# Shaping a nanobody against pectate lyase

The target is a pectate lyase from Streptosporangium, possibly just one domain of it. The site centres on a strand running from R38 to S43, with R66 on another strand and L25 and Y26 in a loop.

Target sequence: MGQVPHAAVVLEGLDEQQGENFGKLYRSCGNCSKQYQRNVVISNVVATTPGKVIAGINTNYGDTARLSSIRIVDDSSRKVVICGKYKGVTSGEPSHIGSGADGVNCLYSSSDISYS

Starting nanobody: QVQLQESGGGLVAAGGSLRLSCAASGNIASSKLLGWYRQAPGKERELVASIDIGDVTNYADSVKGRFTISRDNAKNTVYLAMASLKPEDTAVYYCAADDGKRGVIPINRPEGYDYWGQGTQVTVSS

The two are predicted to dock like this:
């Protein structure tokens, strides 16, 4: 068991979020003028910033996020959202509609997530 | 540093079958995502099938139920079994792999893959 770097994995997702989407590792663009289904695998990631979202996806476009081997550091109160679900738009602000594994859009189990 | 080489393409009648192979020069067990893409003339390269490190697969709707992706880590090889082939399956098929270094990999975009083979032609005649 080795030390983990301070820096969280830099998000290299399909689209970069606006500055108001603080602390998301991956955010499928919620208000891009062109929208389409975005499917992602997120694996072998250490998240060092409590209160962040690991993946945010737009379920109305059929987005999926499959997560495995995710370690969350310093989140004893379990405030980090593993997979946030949104209704995406082509302008304006997307709506948050839920979170958590669902077998359809947010694809993971408790064994994929560890806390330290 | 990983080189990918496809084989098994060719001409086949509609309704027929082919099995594509992709031999890798590097260890594909370190890749988080392996995939088959295809490109028909005048079209953009599209995902056909992907398989991740946990053997979870993803298929394009147009091939679901007819194509099967698999891998053999001991042989360092990825396969695409194609059945019930249709003329619209005619394309150059490409094997692709990520380099294992990124934590976030888009499955259905070419940007998610770092290594690509040269392609093998599949032609399905009516």
């Amino acid at each position: 068991m080795g030390q983990v770097p301070h820096a969280a994995v830099v998000l290299e997702g399909l689209d970069e979020q606006q500055g108001e989407n603080f602390g998301k590792l991956y955010r499928s663009c919620g208000n891009c003028s062109k929208q389409y289904q975005r499917n992602v695998v997120i694996s072998n990631v250490v998240a060092t910033t409590p209160g962040k979202v690991i993946a945010g996806i737009n379920t109305n476009y059929g987005d999926t996020a499959r997560l495995s081997s995710i370690r969350i550091v310093d989140d004893s109160s379990r405030k980090v959202v593993i997979c946030g679900k949104y209704k995406g738009v082509t302008s304006g602000e997307p709506s948050h509609i839920g979170s958590g594994a669902d077998g359809v859009n947010c694809l993971y189990s408790s064994s994929d997530i560890s806390y330290s | 540093q990983v080189q990918l080489q496809e084989s098994g393409g060719g001409l086949v009648a509609a309704g027929g079958s082919l099995r594509l192979s992709c031999a890798a020069s590097g260890n594909i067990a370190s890749s988080k995502l392996l995939g088959w893409y295809r490109q028909a003339p005048g079209k953009e390269r599209e995902l056909v099938a992907s398989i991740d490190i946990g053997d979870v697969t993803n298929y394009a709707d147009s091939v679901k139920g007819r194509f099967t992706i698999s891998r053999d880590n001991a042989k360092n090889t990825v396969y695409l079994a194609m059945a019930s082939l249709k003329p619209e399956d005619t394309a150059v098929y490409y094997c692709a792999a990520d380099d294992g270094k990124r934590g976030v990999i888009p499955i259905n975009r070419p940007e998610g893959y770092d290594y690509w083979g040269q392609g093998t032609q599949v032609t399905v005649s009516s």

Nothing here comes from measurement; every structure and every effect on binding is predicted. Numbering is sequential along each chain, not by an antibody scheme. Each mutant is built on and compared with the reference, the best design so far.

## The CDR3 strand and its CDR2 flank

If I105L is engineered into this binder, the target is predicted to find it a far looser partner. In CDR3, I105 forms a backbone hydrogen bond with target V41, whereas the mutant has no reliable pose. Leucine could make the same bond, but isoleucine's beta branch may better support an extended strand.

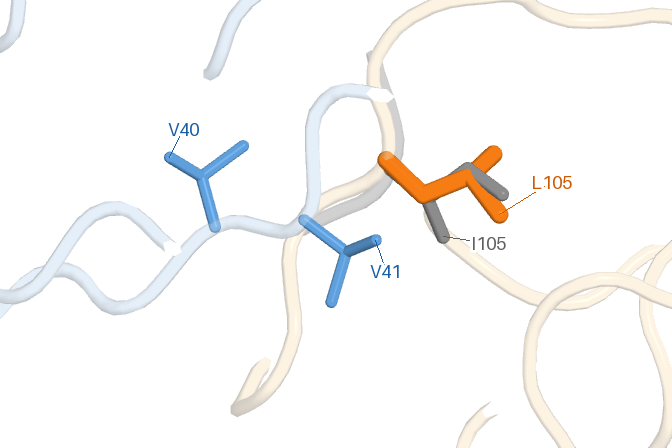
I105L laid onto the reference pose by target V40 and V41, with the old side chain gray, the new orange and target residues blue. The close-ups each come from a single predicted structure, whose polar contacts are dashed; only those that persist from model to model count as bonds in the text.

N108K, also in CDR3, sharply weakens predicted affinity. N108 hydrogen-bonds to the backbone of target Q37 and N39 and rests against N39. With lysine no dependable pose emerges, perhaps because a long, charged chain cannot reproduce those short-range bonds.

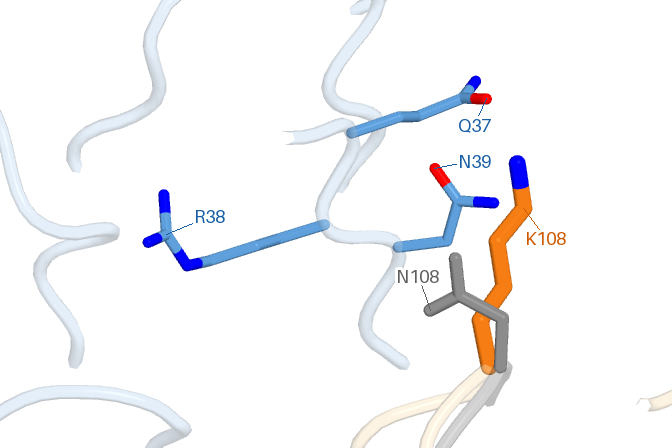
N108K laid onto the reference pose by target Q37, R38 and N39.

Think of R109Y as a major downgrade to modelled binding. This CDR3 arginine only grazes target Y36, yet tyrosine leaves the placement uncertain. So faint a contact does not explain the loss.

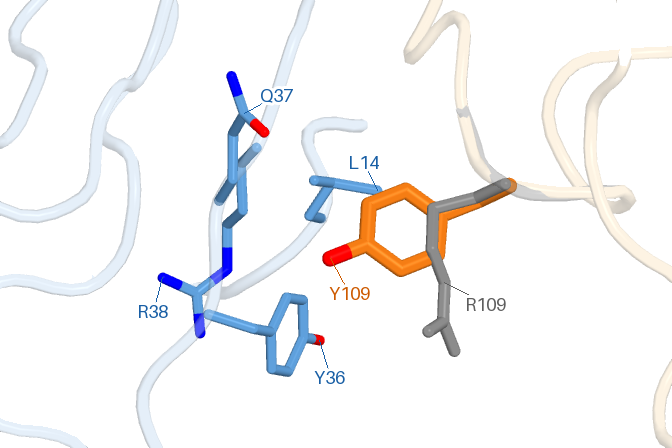
R109Y laid onto the reference pose by target L14, Y36, Q37 and R38.

With V56E in CDR2, the target is expected to find the binder a much looser partner. V56 leans on target R66, and although glutamate could in principle pair with that arginine, no convincing complex forms. Binder D52 already makes that salt bridge, so a second acid may trade useful packing for repulsion.

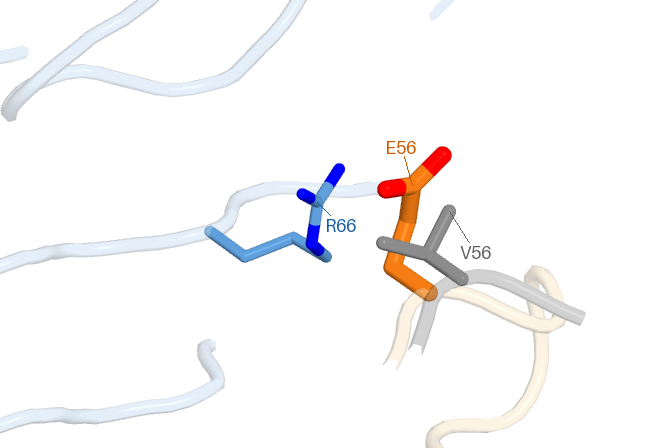
V56E beside target R66.

Together, P106L and R109D greatly weaken computed affinity. In CDR3, P106 lies against target L14 and R109 brushes Y36, but the mutant cannot be placed reliably. Either the lost proline rigidity or the charge reversal could be responsible.

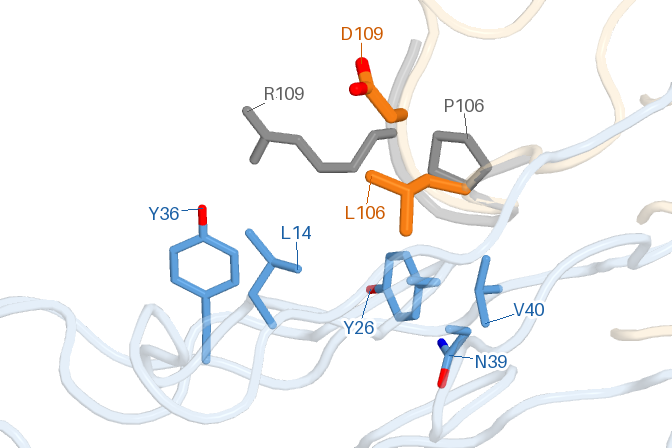
P106L and R109D with target L14, Y26, Y36, N39 and V40.

Think of N108L as a steep downgrade to predicted binding. Leucine is close to asparagine in size, but its side chain cannot hydrogen-bond to the backbone of target Q37 and N39, and the pose becomes uncertain. Filling the space appears insufficient.

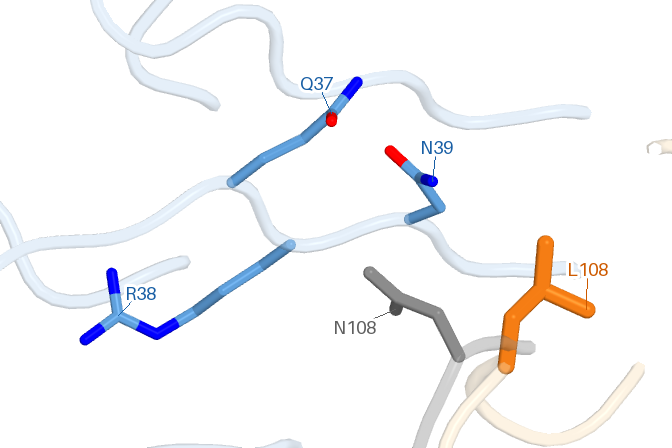
N108L laid onto the reference pose by target Q37, R38 and N39.

## Around target V41, S43 and R66

If D52E is introduced into CDR2, the target is predicted to find the binder a tighter partner. Glutamate keeps the salt bridge to target R66 and adds packing on V41, plausibly through its extra methylene. The pose shifts, costing binder K32 its contact with target N44 and binder I107 its contact with target V40. This mutant becomes the reference.

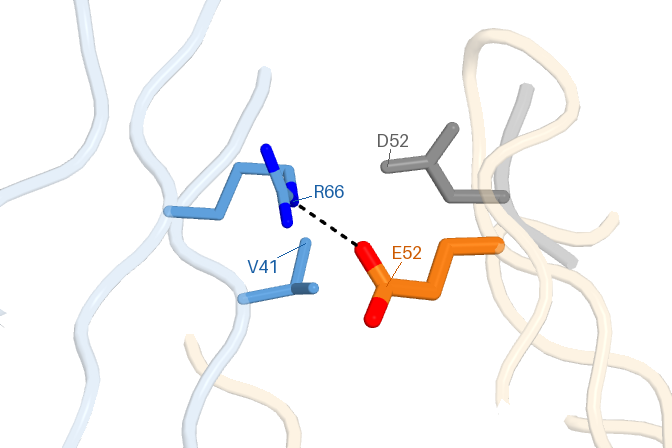
D52E with target V41 and R66.

The pair K32R and E52S severely weakens modelled affinity. In the reference, K32 of CDR1 hydrogen-bonds to the target S43 backbone, while E52 engages V41 and R66. The mutant sits differently, with neither new residue in lasting contact. Losing the salt bridge is a plausible cause, though the two mutations cannot be separated here.

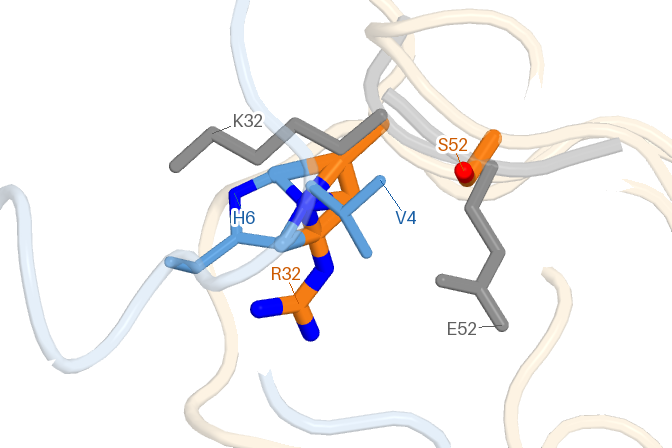
K32R and E52S, with the old binder laid onto the new pose, near target V4 and H6.

Think of G103R as an upgrade to predicted binding. This CDR3 position keeps its backbone hydrogen bond to target S43 and now packs on N44 and V45, which glycine has no side chain to reach. Binder V104 and I105 gain packing on target V40 and V41 respectively, and binder K32 switches from the backbone of target S43 to its side chain. The fuller fit probably explains the gain, and R103 joins E52 in the reference.

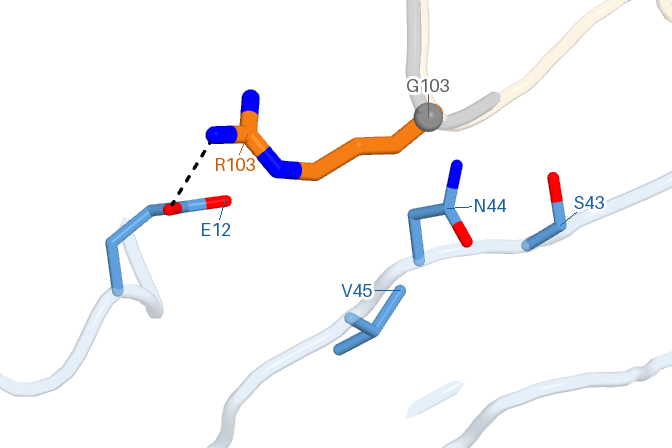
G103R with target E12, S43, N44 and V45.

Given both E52D and R103D, the binder is expected to be a far looser partner. No trustworthy pose remains to replace the contacts of E52 with target V41 and R66, or of R103 with S43, N44 and V45. The first mutation undoes an earlier gain, and the second may bring an acid too near target E12, but their shares are unknown.

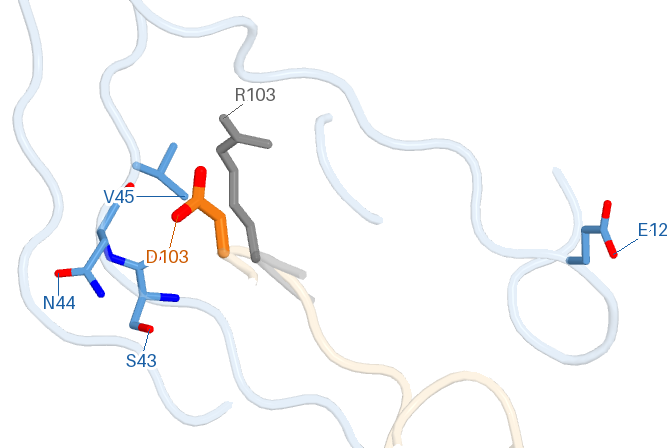
R103D with target E12, S43, N44 and V45.

## Along CDR3 and across to CDR1

Combining I107V and R109M leaves predicted affinity about as is. In CDR3, the smaller V107 keeps the backbone bond to target N39 and packing on N39 and V41, but loses V40. M109 gives up the packing that R109 now makes on target Y36. The pose shifts, and binder V104 and I105 lose their recently gained packing. These contacts seem dispensable here, and the reference stays unchanged.

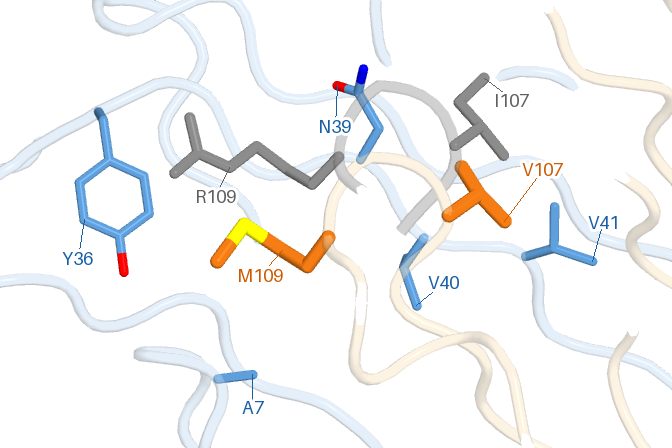
I107V and R109M with target A7, Y36, N39, V40 and V41.

Think of N108D as a large downgrade to computed binding. Aspartate has almost the shape of asparagine, yet the hold on target Q37 and N39 gives way to an unresolved pose. Like the lysine and leucine results, this suggests that the target backbone needs a compact hydrogen-bond donor.

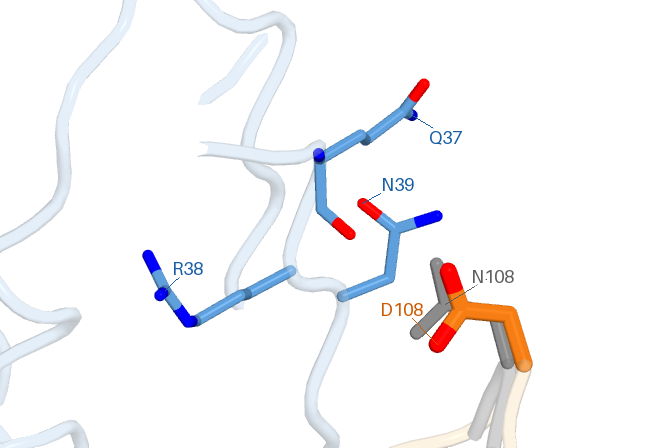
N108D laid onto the reference pose by target Q37, R38 and N39.

If K32R is made on its own, the target is predicted to find the binder a looser partner. Arginine keeps both the positive charge and the hydrogen bond to target S43, although the pose shifts. The contacts offer no clear reason for the decline.

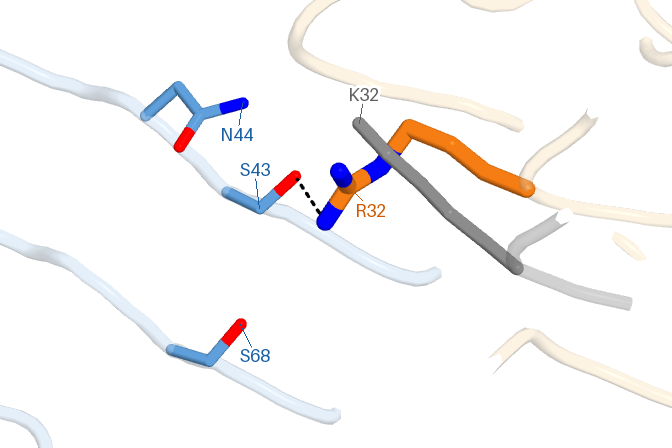
K32R with target S43, N44 and S68.

Together, P106V and I107Q improve modelled affinity. V106 packs on target V40, where proline only skims N39 and V40. Q107 keeps the backbone bond and packing with target N39 but releases V40 and V41.

As the pose shifts, binder framework residue E44 gains a salt bridge to target K34 and a hydrogen bond to Y36, and binder N108 packs on target R38. These gains apparently outweigh the loss of three more contacts: binder K32 with target S43, binder E52 with target V41, and binder V56 with target R66. Neither mutation can be credited alone, and both enter the reference.

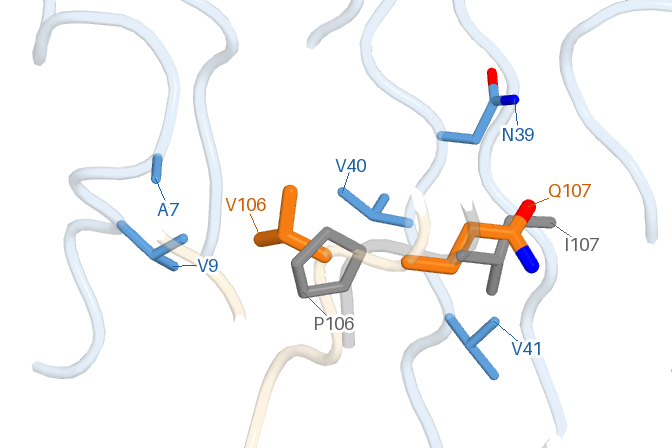
P106V and I107Q with target A7, V9, N39, V40 and V41.

Think of S30N as roughly neutral for predicted binding. Neither serine nor asparagine at this CDR1 position touches the target consistently, which probably explains why little changes despite a shift in pose. The reference keeps S30.

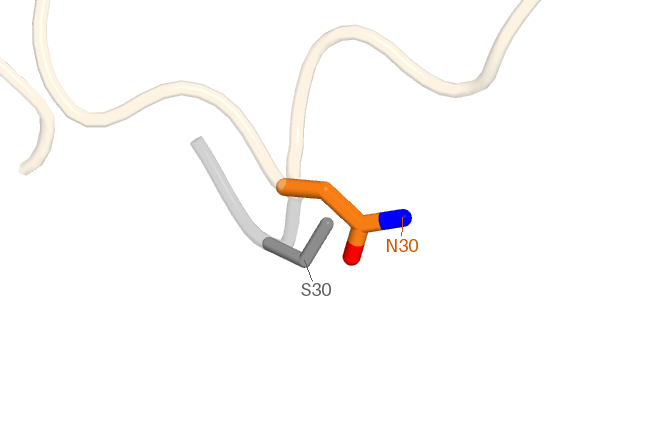
S30N, with no target residue close enough to be drawn.

With N108D and R109D, the target is expected to find the binder a far looser partner. In the reference, N108 bonds to the backbone of target Q37 and N39 and packs on R38 and N39, while R109 lies against Y36 and R38. The mutant has no reliable pose, even with target R38 available to attract an acid. N108D is already damaging alone in an earlier reference, so R109D's part is unclear.

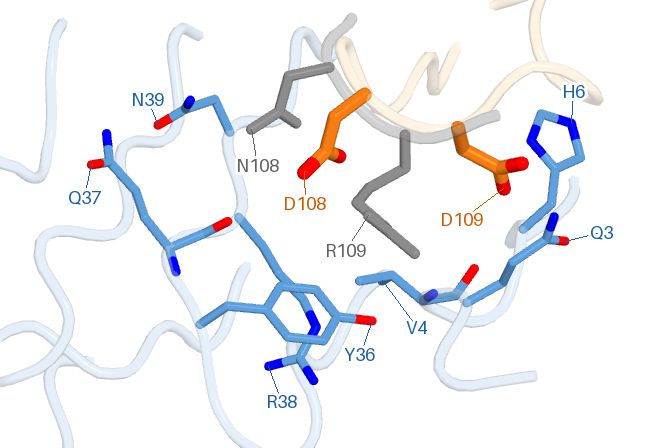
N108D and R109D with target Q3, V4, H6, Y36, Q37, R38 and N39.

## The whole interface

The best design carries D52E, G103R, P106V and I107Q. It has a confidently modelled interface and is predicted to bind far better than the starting nanobody.

Final sequence: QVQLQESGGGLVAAGGSLRLSCAASGNIASSKLLGWYRQAPGKERELVASIEIGDVTNYADSVKGRFTISRDNAKNTVYLAMASLKPEDTAVYYCAADDGKRRVIVQNRPEGYDYWGQGTQVTVSS

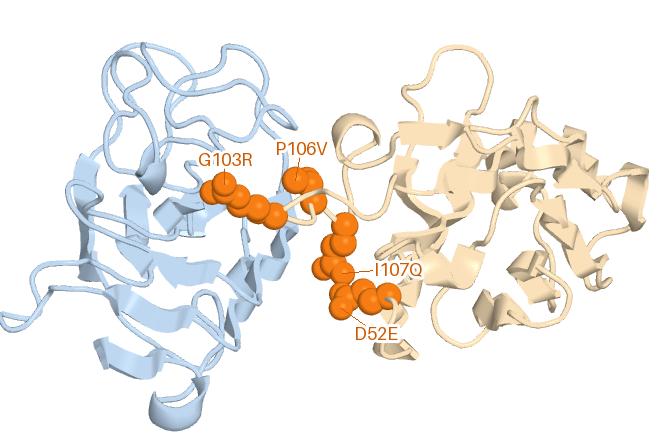
The final complex, with the target pale blue, the binder pale orange and side chains that differ from the start as orange spheres.

The predictions favor a CDR3 that pairs with the target strand, with backbone bonds from binder I105 to target V41 and from binder Q107 to target N39. Beta-branched hydrophobic side chains line this stretch: V104 meets target L11, L25, Y26, V40 and I42, I105 covers V41, and V106 covers V40. Binder position 108 calls for asparagine, whose amide bonds to the backbone of target Q37 and N39.

On the flanks, the models favor binder E52 opposite target R66 and binder E44 opposite target K34 and Y36. Binder R109 packs on target Y36 and R38, though methionine is tolerated alongside V107. Binder R103 helps when introduced but is not among the final contacts.

The predictions argue against giving the binder leucine at 105, lysine, leucine or aspartate at 108, tyrosine at 109, glutamate at 56 or arginine at 32. Above all, they favor preserving the hydrogen bonds along the target strand, where even a conservative swap can cost the pose.